Variants of a minibinder against Neisseriaceae trigger factor

The starting design was a 76-residue helical minibinder that lay against a largely helical surface of trigger factor from Neisseriaceae. Every structure and effect reported here is a computed prediction, not a measurement.

Target sequence: MNKPWAFNDLHGFKDFVVFVQLCAPNNFPVYEDEPPEYRWTFEKAFHDLRLGLDMAVEEKGAKPVFEQCKQLVDKAYQHYEAGEEDEGWYTLEEVHKLLKKVRTQ

Starting binder sequence: PGPIQKIRELFAELPPRVQRQAIRYLARSDADVTSHEEIVRLFAEILRELLENGEGVDLSDGDLDALERARRRILA

A model of the two together, with the target as the first chain:
């Protein structure tokens, strides 16, 4: 069984960012037949956001936009830890907008 | 509650297959979602399209009821 919302390229990673935006910090879905180790948590989601940006650098090369996204992911994490959920939402929206400017081909 | 919290709560109530389709649609939208009212309208349109078209998703009667309740809450 494949892990829900796993990604292996920038195209899939853009979907994952929106998934985190809609679910963070503590509303990640639990799928009935899913192994417990596949369940998403806040910490796991943000770990994978950072891995996804590293993957984007491997795929497209180092760009200022990816450094901006890394800083924004850290900022969003801090907002959610502080209970500032709307600010976290808007910060992840900025990440998504920046990633949409990067071509997948 | 504000529009963003309303969207989060309604998303959490959606069936998992609908959740996947809504995320895919939102991720590929070119709409500028910086306005709370625009986010609510966009999400309502996605749910309406999923209810009317249902293709590629096996939805039970219970799933369809949950979708209709979610749509009514967004539009209220």

On binder helix 1, Ile4 rested against target Asp86, Trp89 and Tyr90, Arg8 formed a salt bridge with target Glu85, and Phe11 covered target Leu22 and Cys23. On helix 2, Ile23 sat among target Trp5, Asp15, Val18, Phe19 and Leu22, followed by Leu26 and Ala27, both touching target Val18. Binder Asp32, in the next loop, paired with target Lys97. On helix 3, His36 hydrogen-bonded to target Tyr90 and Ile39 leaned on target Trp89.

(1) Taken alone, the I39V mutant was predicted to bind about as tightly as the starting design. Valine, one carbon smaller than isoleucine, still reached target Trp89 from helix 3. Hydrogen bonds from binder Arg8 to the target Glu85 backbone and from binder His36 to target Tyr90 disappeared at no evident cost. The change was not kept.

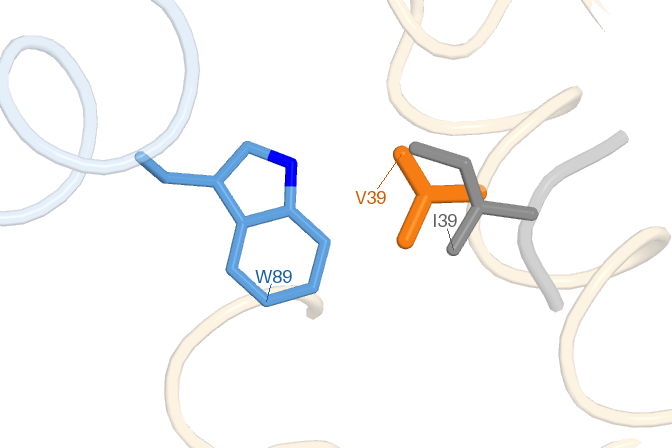
I39V beside target Trp89, with the old side chain in gray, the new one in orange and the target residue in blue. Dashes in these pictures mark polar contacts in a single prediction; the text follows the consensus of the predictions, so the two can differ.

(2) Against the target, the R8K+A27S mutant performed better in prediction than the starting design. On helix 1, Lys8 gave up arginine's salt bridge with target Glu85, instead touching target Leu22 and hydrogen-bonding to the Ala24 backbone. On helix 2, Ser27 added a hydroxyl that bonded to target Asp15 and His96. Either set of contacts could have accounted for the gain, and both changes were carried forward.

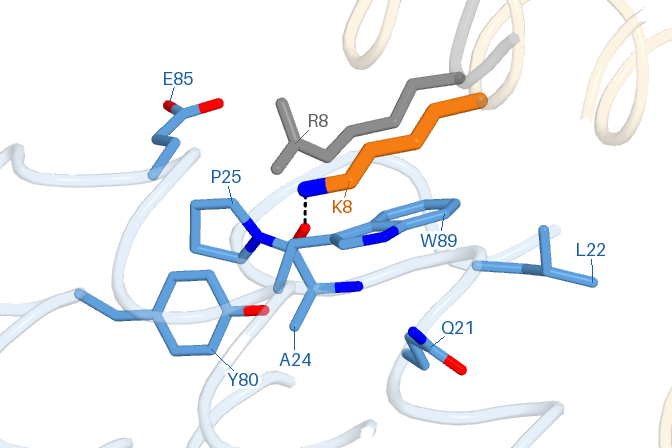
R8K with target Leu22, Ala24, Glu85 and Trp89.

(3) As a variant of the best design so far, I4L+L26W was predicted to be a far stronger binder. Leu4 touched target Asp86 and Trp89, as isoleucine had. Trp26 kept leucine's contacts with target Val18 and Leu22 and extended to Trp89. Its broad ring plausibly covered this hydrophobic patch more fully, although the two changes were not separated. Both were retained.

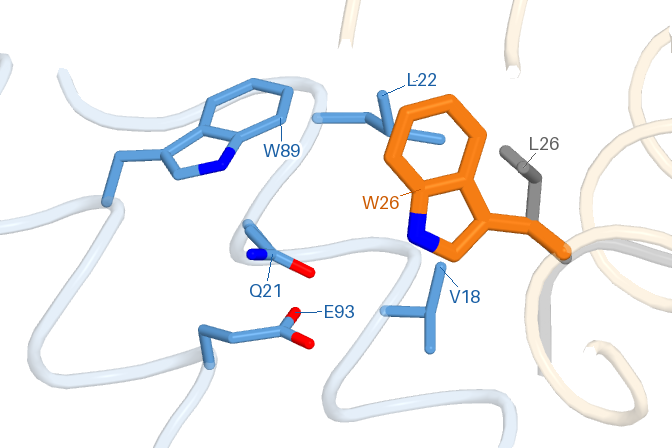
L26W with target Val18, Leu22 and Trp89.

(4) The binder carrying L4K was computed to underperform the best design so far. Lys4 gained a salt bridge with target Asp86 and a hydrogen bond to Tyr90, but binder His36 lost its hydrogen bond to that aspartate and its packing against that tyrosine. Lysine may therefore have competed for partners that were already engaged. Leu4 stayed.

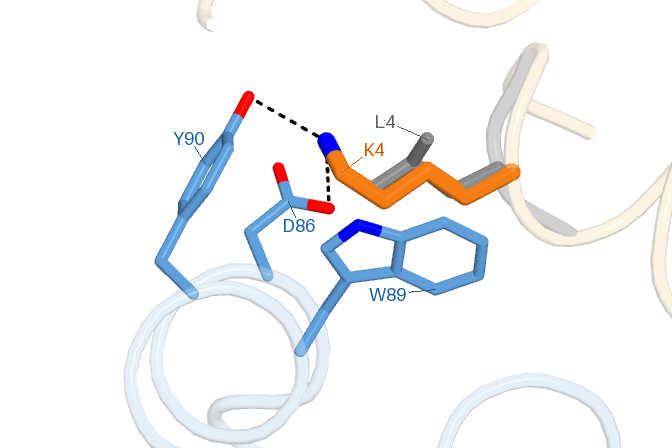
L4K with target Asp86, Trp89 and Tyr90.

(5) The P3S+Q5R mutant was predicted to bind less tightly than the best design so far. In helix 1, position 3 made no lasting target contact as either residue, while Arg5 exchanged glutamine's hydrogen bond to target Asn27 for a salt bridge with Glu85. That may have been a poor trade, or removing proline may have affected the start of the helix. Neither change was kept.

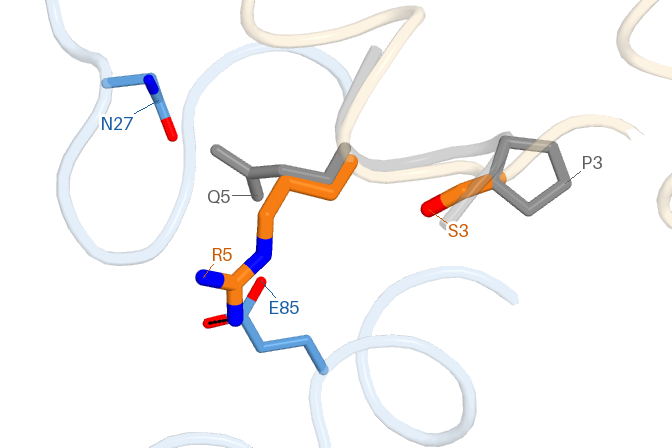
P3S+Q5R with target Asn27 and Glu85.

(6) Against the target, the K8R+S35D mutant was modelled as performing worse than the best design so far. Arg8 regained the salt bridge with target Glu85 but lacked lysine's contact with Trp89 and its bond to the Ala24 backbone. Binder loop position 35 only grazed target Tyr90 before and after. The contacts pointed toward position 8 without isolating it, and the pair was dropped.

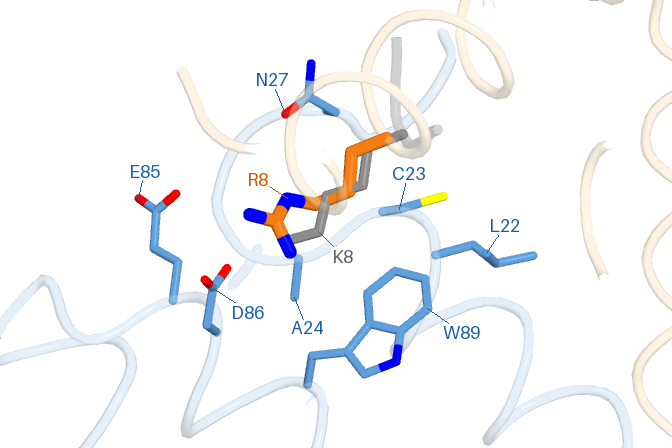
K8R with target Leu22, Ala24, Asn27, Glu85 and Trp89.

(7) As a variant of the best design so far, H36F was a weaker binder in prediction. Phenylalanine lay against target Asp86 and Tyr90, but the hydrogen bonds that His36 had made to both were gone. This helix 3 site appeared to need polar bonding as well as a ring, and histidine was retained.

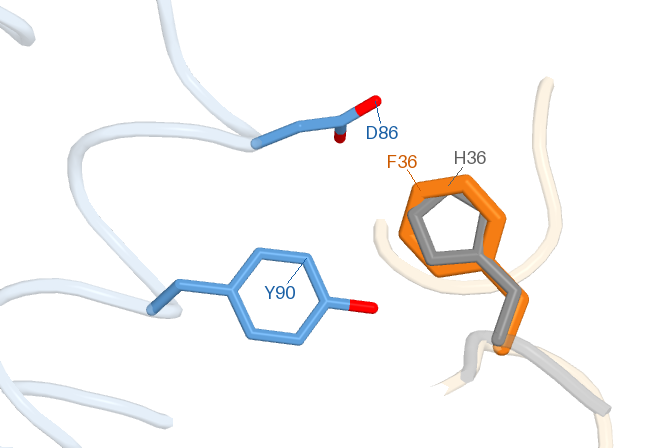
H36F with target Asp86 and Tyr90.

(8) The binder carrying P16R+I39L was predicted to underperform the best design so far. Arg16, on helix 2, stayed against target Tyr31 and added salt bridges with Asp33 and Glu34. Leu39 kept target Trp89 but lost Tyr90, and binder Leu4, Lys8 and His36 each shed a packing contact. Exposed salt bridges often contribute little and may not have offset the looser packing. Both changes were set aside.

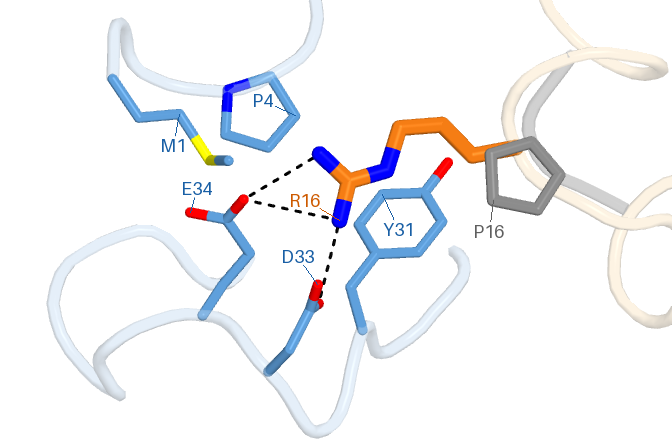
P16R with target Tyr31, Asp33 and Glu34.

(9) The D30Q+H36M mutant was expected to bind less tightly than the best design so far. In the binder loop, Asp30 had only brushed target Lys100, and Gln30 found no stable partner. Met36 touched target Asp86 and Tyr90 without histidine's hydrogen bonds. The resemblance to H36F suggested the same cause, though packing also thinned at binder positions 4, 8 and 39. Neither change was retained.

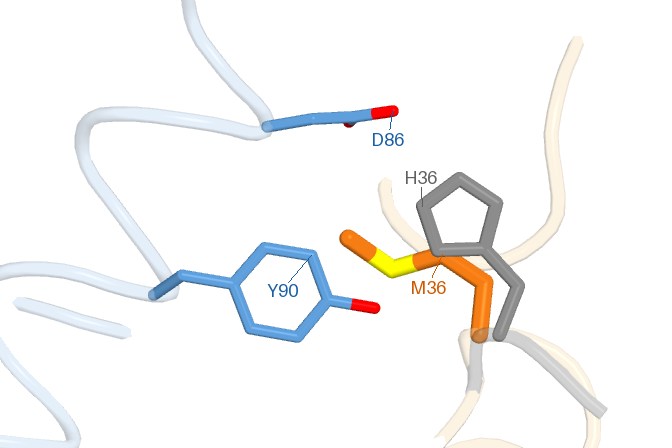
H36M with target Asp86 and Tyr90.

(10) Against the target, the I23M mutant performed far worse in prediction than the best design so far. Met23 still met target Trp5, Asp15, Val18 and Phe19 but no longer Leu22. That difference hardly explained so large a decline; the longer, unbranched side chain may have fitted the pocket poorly. The change was discarded.

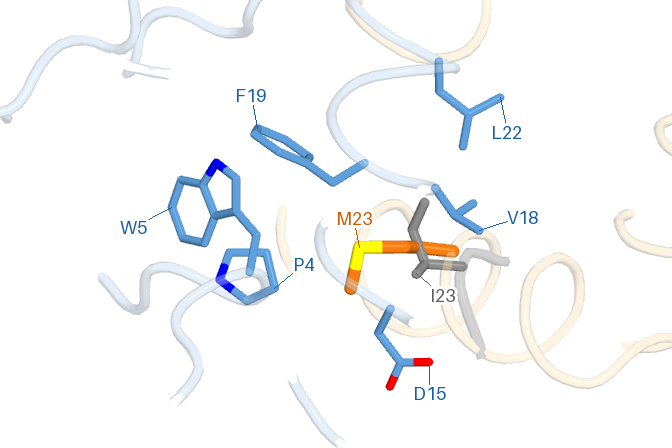
I23M with target Trp5, Asp15, Val18, Phe19 and Leu22.

(11) As a variant of the best design so far, I7F was computed to be a far weaker binder. Ile7, on helix 1, had lightly touched target Leu22 and Trp89. Phe7 pressed more closely on Leu22, while neighboring binder Lys8 left target Asn27 and paired with Glu85. Crowding by the ring was a possible cause, though the contacts did not establish it. Ile7 stayed.

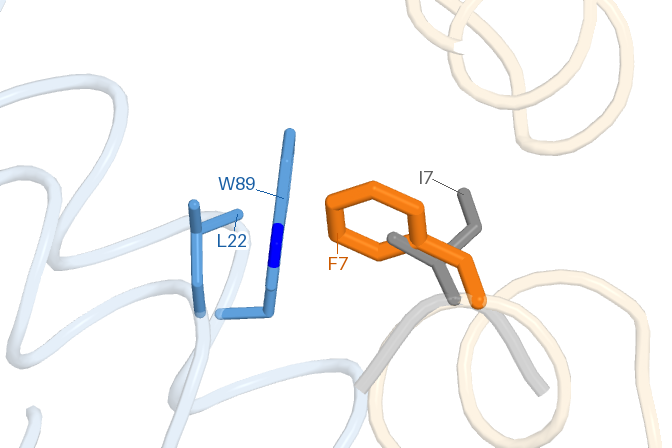
I7F with target Leu22 and Trp89.

(12) The binder carrying R20Y+I23E was predicted to fall far short of the best design so far. On helix 2, Tyr20 lost arginine's contact with target Trp5, and Glu23 kept only a marginal hold on target Val18 and Leu22. The whole binder shifted position. A carboxylate was probably unwelcome in a mostly hydrophobic pocket beside target Asp15, but either change could have contributed. Both were rejected.

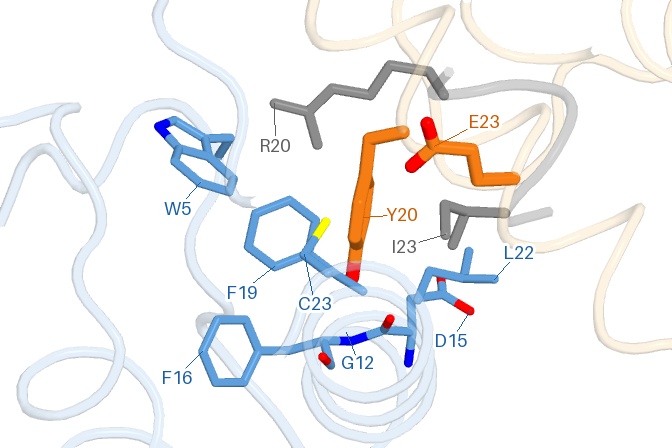
R20Y+I23E with target Trp5, Asp15, Phe19 and Leu22.

(13) The K8R+D32T mutant was modelled as binding less tightly than the best design so far. Arg8 again paired with target Glu85 in place of bonding to the Ala24 backbone, and Thr32 lost the loop's salt bridge with target Lys97. With two polar links removed together, their costs could not be separated. Lys8 and Asp32 remained in the binder.

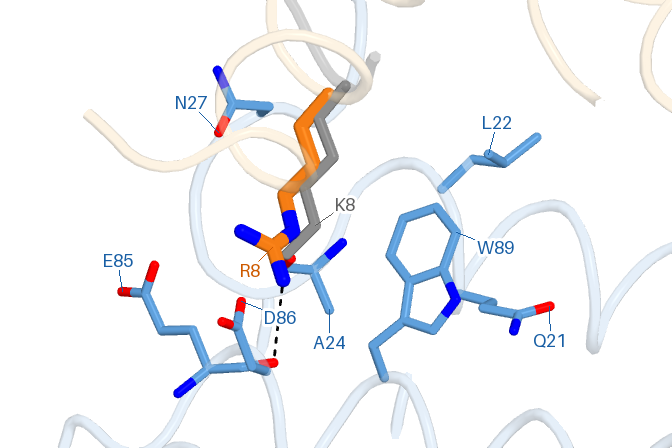
K8R with target Leu22, Ala24, Asn27, Glu85 and Trp89.

(14) Against the target, the L4V mutant had a poorer predicted performance than the best design so far. Val4 still touched target Trp89 but no longer Asp86, suggesting that this site benefited from leucine's longer reach. Valine is also less favorable in a helix. Leucine was kept.

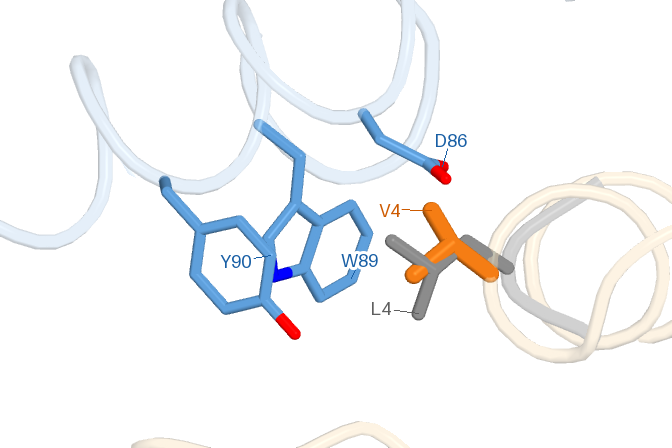
L4V with target Asp86, Trp89 and Tyr90.

(15) As a variant of the best design so far, S27D was predicted to be a weaker binder. Asp27 preserved the hydrogen bond to target His96 but placed a negative charge beside target Asp15, to which serine had bonded. Repulsion probably replaced a favorable interaction, and the change was not adopted.

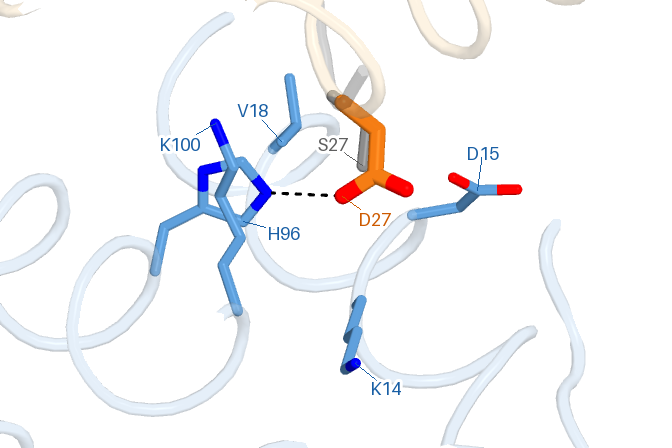
S27D with target Asp15 and His96.

(16) The binder carrying S27E+H36V was computed to underperform the best design so far. Glu27 lay along target Lys14, Val18 and His96, but lost serine's hydrogen bonds and again brought like charge near Asp15. Val36 scarcely reached target Tyr90 and made no bond to Asp86. Each change echoed an earlier unfavorable one, so both may have contributed. Neither was kept.

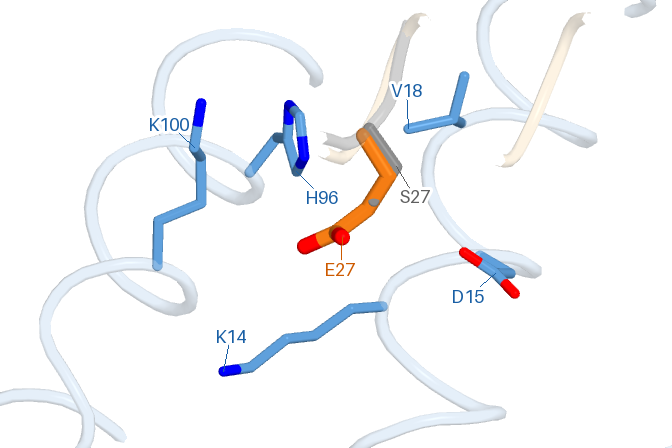
S27E with target Lys14, Asp15, Val18 and His96.

(17) Taken alone, the I23V mutant was predicted to bind more tightly than the best design so far. Val23 kept target Trp5, Asp15 and Val18 while giving up Phe19 and Leu22, so added contact did not explain the gain. A smaller side chain with the same branching may have let helix 2 settle more comfortably. The change was carried forward.

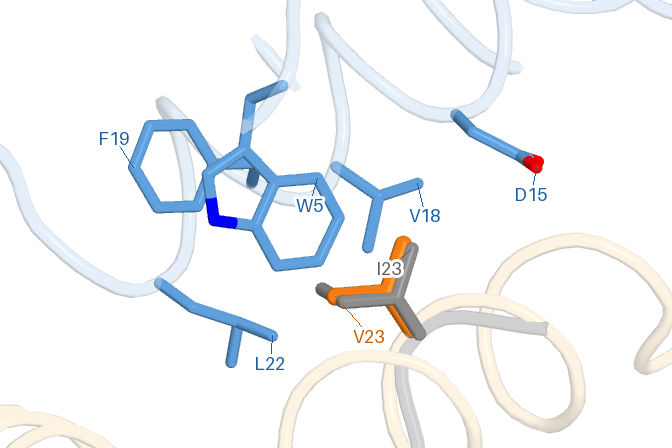
I23V with target Trp5, Asp15, Val18, Phe19 and Leu22.

(18) Against the target, the V23W mutant was modelled as performing far worse than the best design so far. Trp23 touched target Trp5 and Phe19 but lost Asp15 and Val18. On helix 1, Lys8 lost packing with target Ala24 and Asn27, and Phe11 with target Phe19. The ring was probably too bulky for the pocket, and valine stayed.

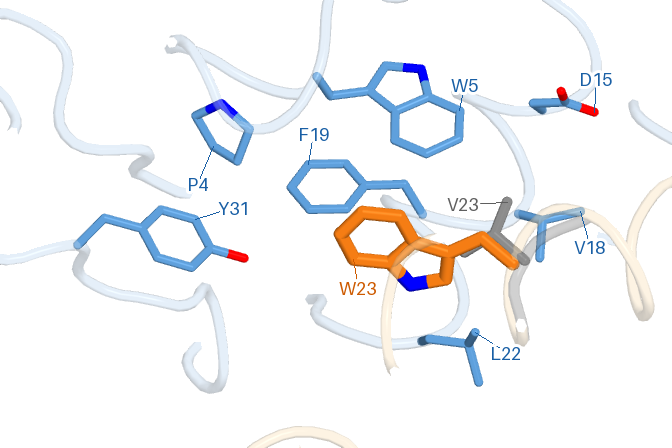
V23W with target Trp5, Asp15, Val18 and Phe19.

(19) As a variant of the best design so far, I39S was a stronger binder in prediction. Ser39 only skimmed target Trp89 and Tyr90, where isoleucine had packed. However, binder Ile7 now rested on Trp89, while binder Leu4 packed against Tyr90 and binder Ser35 formed a backbone hydrogen bond with it. The small side chain may have made room for these residues to approach the two rings. The change was kept.

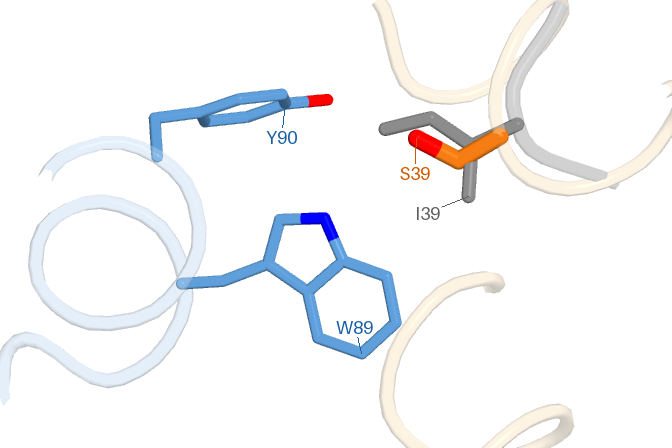
I39S with target Trp89 and Tyr90.

The best design overall carried I4L+R8K+I23V+L26W+A27S+I39S. It was predicted to bind far better than the starting design, and its interface was modelled with confidence.

Final binder sequence: PGPLQKIKELFAELPPRVQRQAVRYWSRSDADVTSHEESVRLFAEILRELLENGEGVDLSDGDLDALERARRRILA

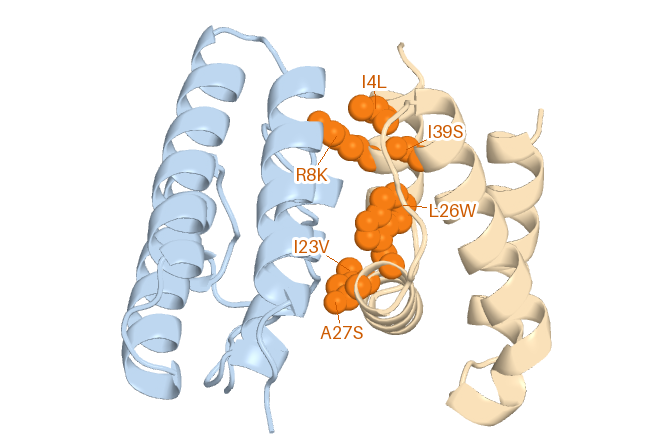
The final complex, with the target in pale blue, the binder in pale orange and the side chains that differ from the start as orange spheres.

The predictions favored a binder that covered the target's hydrophobic surface, from Trp5, Val18, Phe19 and Leu22 across to Trp89 and Tyr90, with side chains of closely matched size. Binder position 23 did best with compact, branched valine, position 4 with leucine and position 7 with isoleucine. Phe11 and Trp26 supplied the binder's aromatic cover, although tryptophan was introduced only alongside I4L. At position 39, small serine was preferred to isoleucine, apparently because it let other residues pack.

Around this core, the predictions favored specific hydrogen bonds: binder His36 to target Asp86 and Tyr90, Ser27 to target Asp15 and His96, and, on the evidence of paired changes only, Lys8 to the target Ala24 backbone. Binder Gln5 and Asp32 supplied further links, to target Asn27 and Lys97 respectively. The predictions disfavored long or bulky residues at position 23 and probably acidic ones, phenylalanine at 7, lysine or valine at 4, negative charge at 27 and nonpolar replacements at 36. No mutant that gained a salt bridge at the expense of existing packing or hydrogen bonds was predicted to bind better.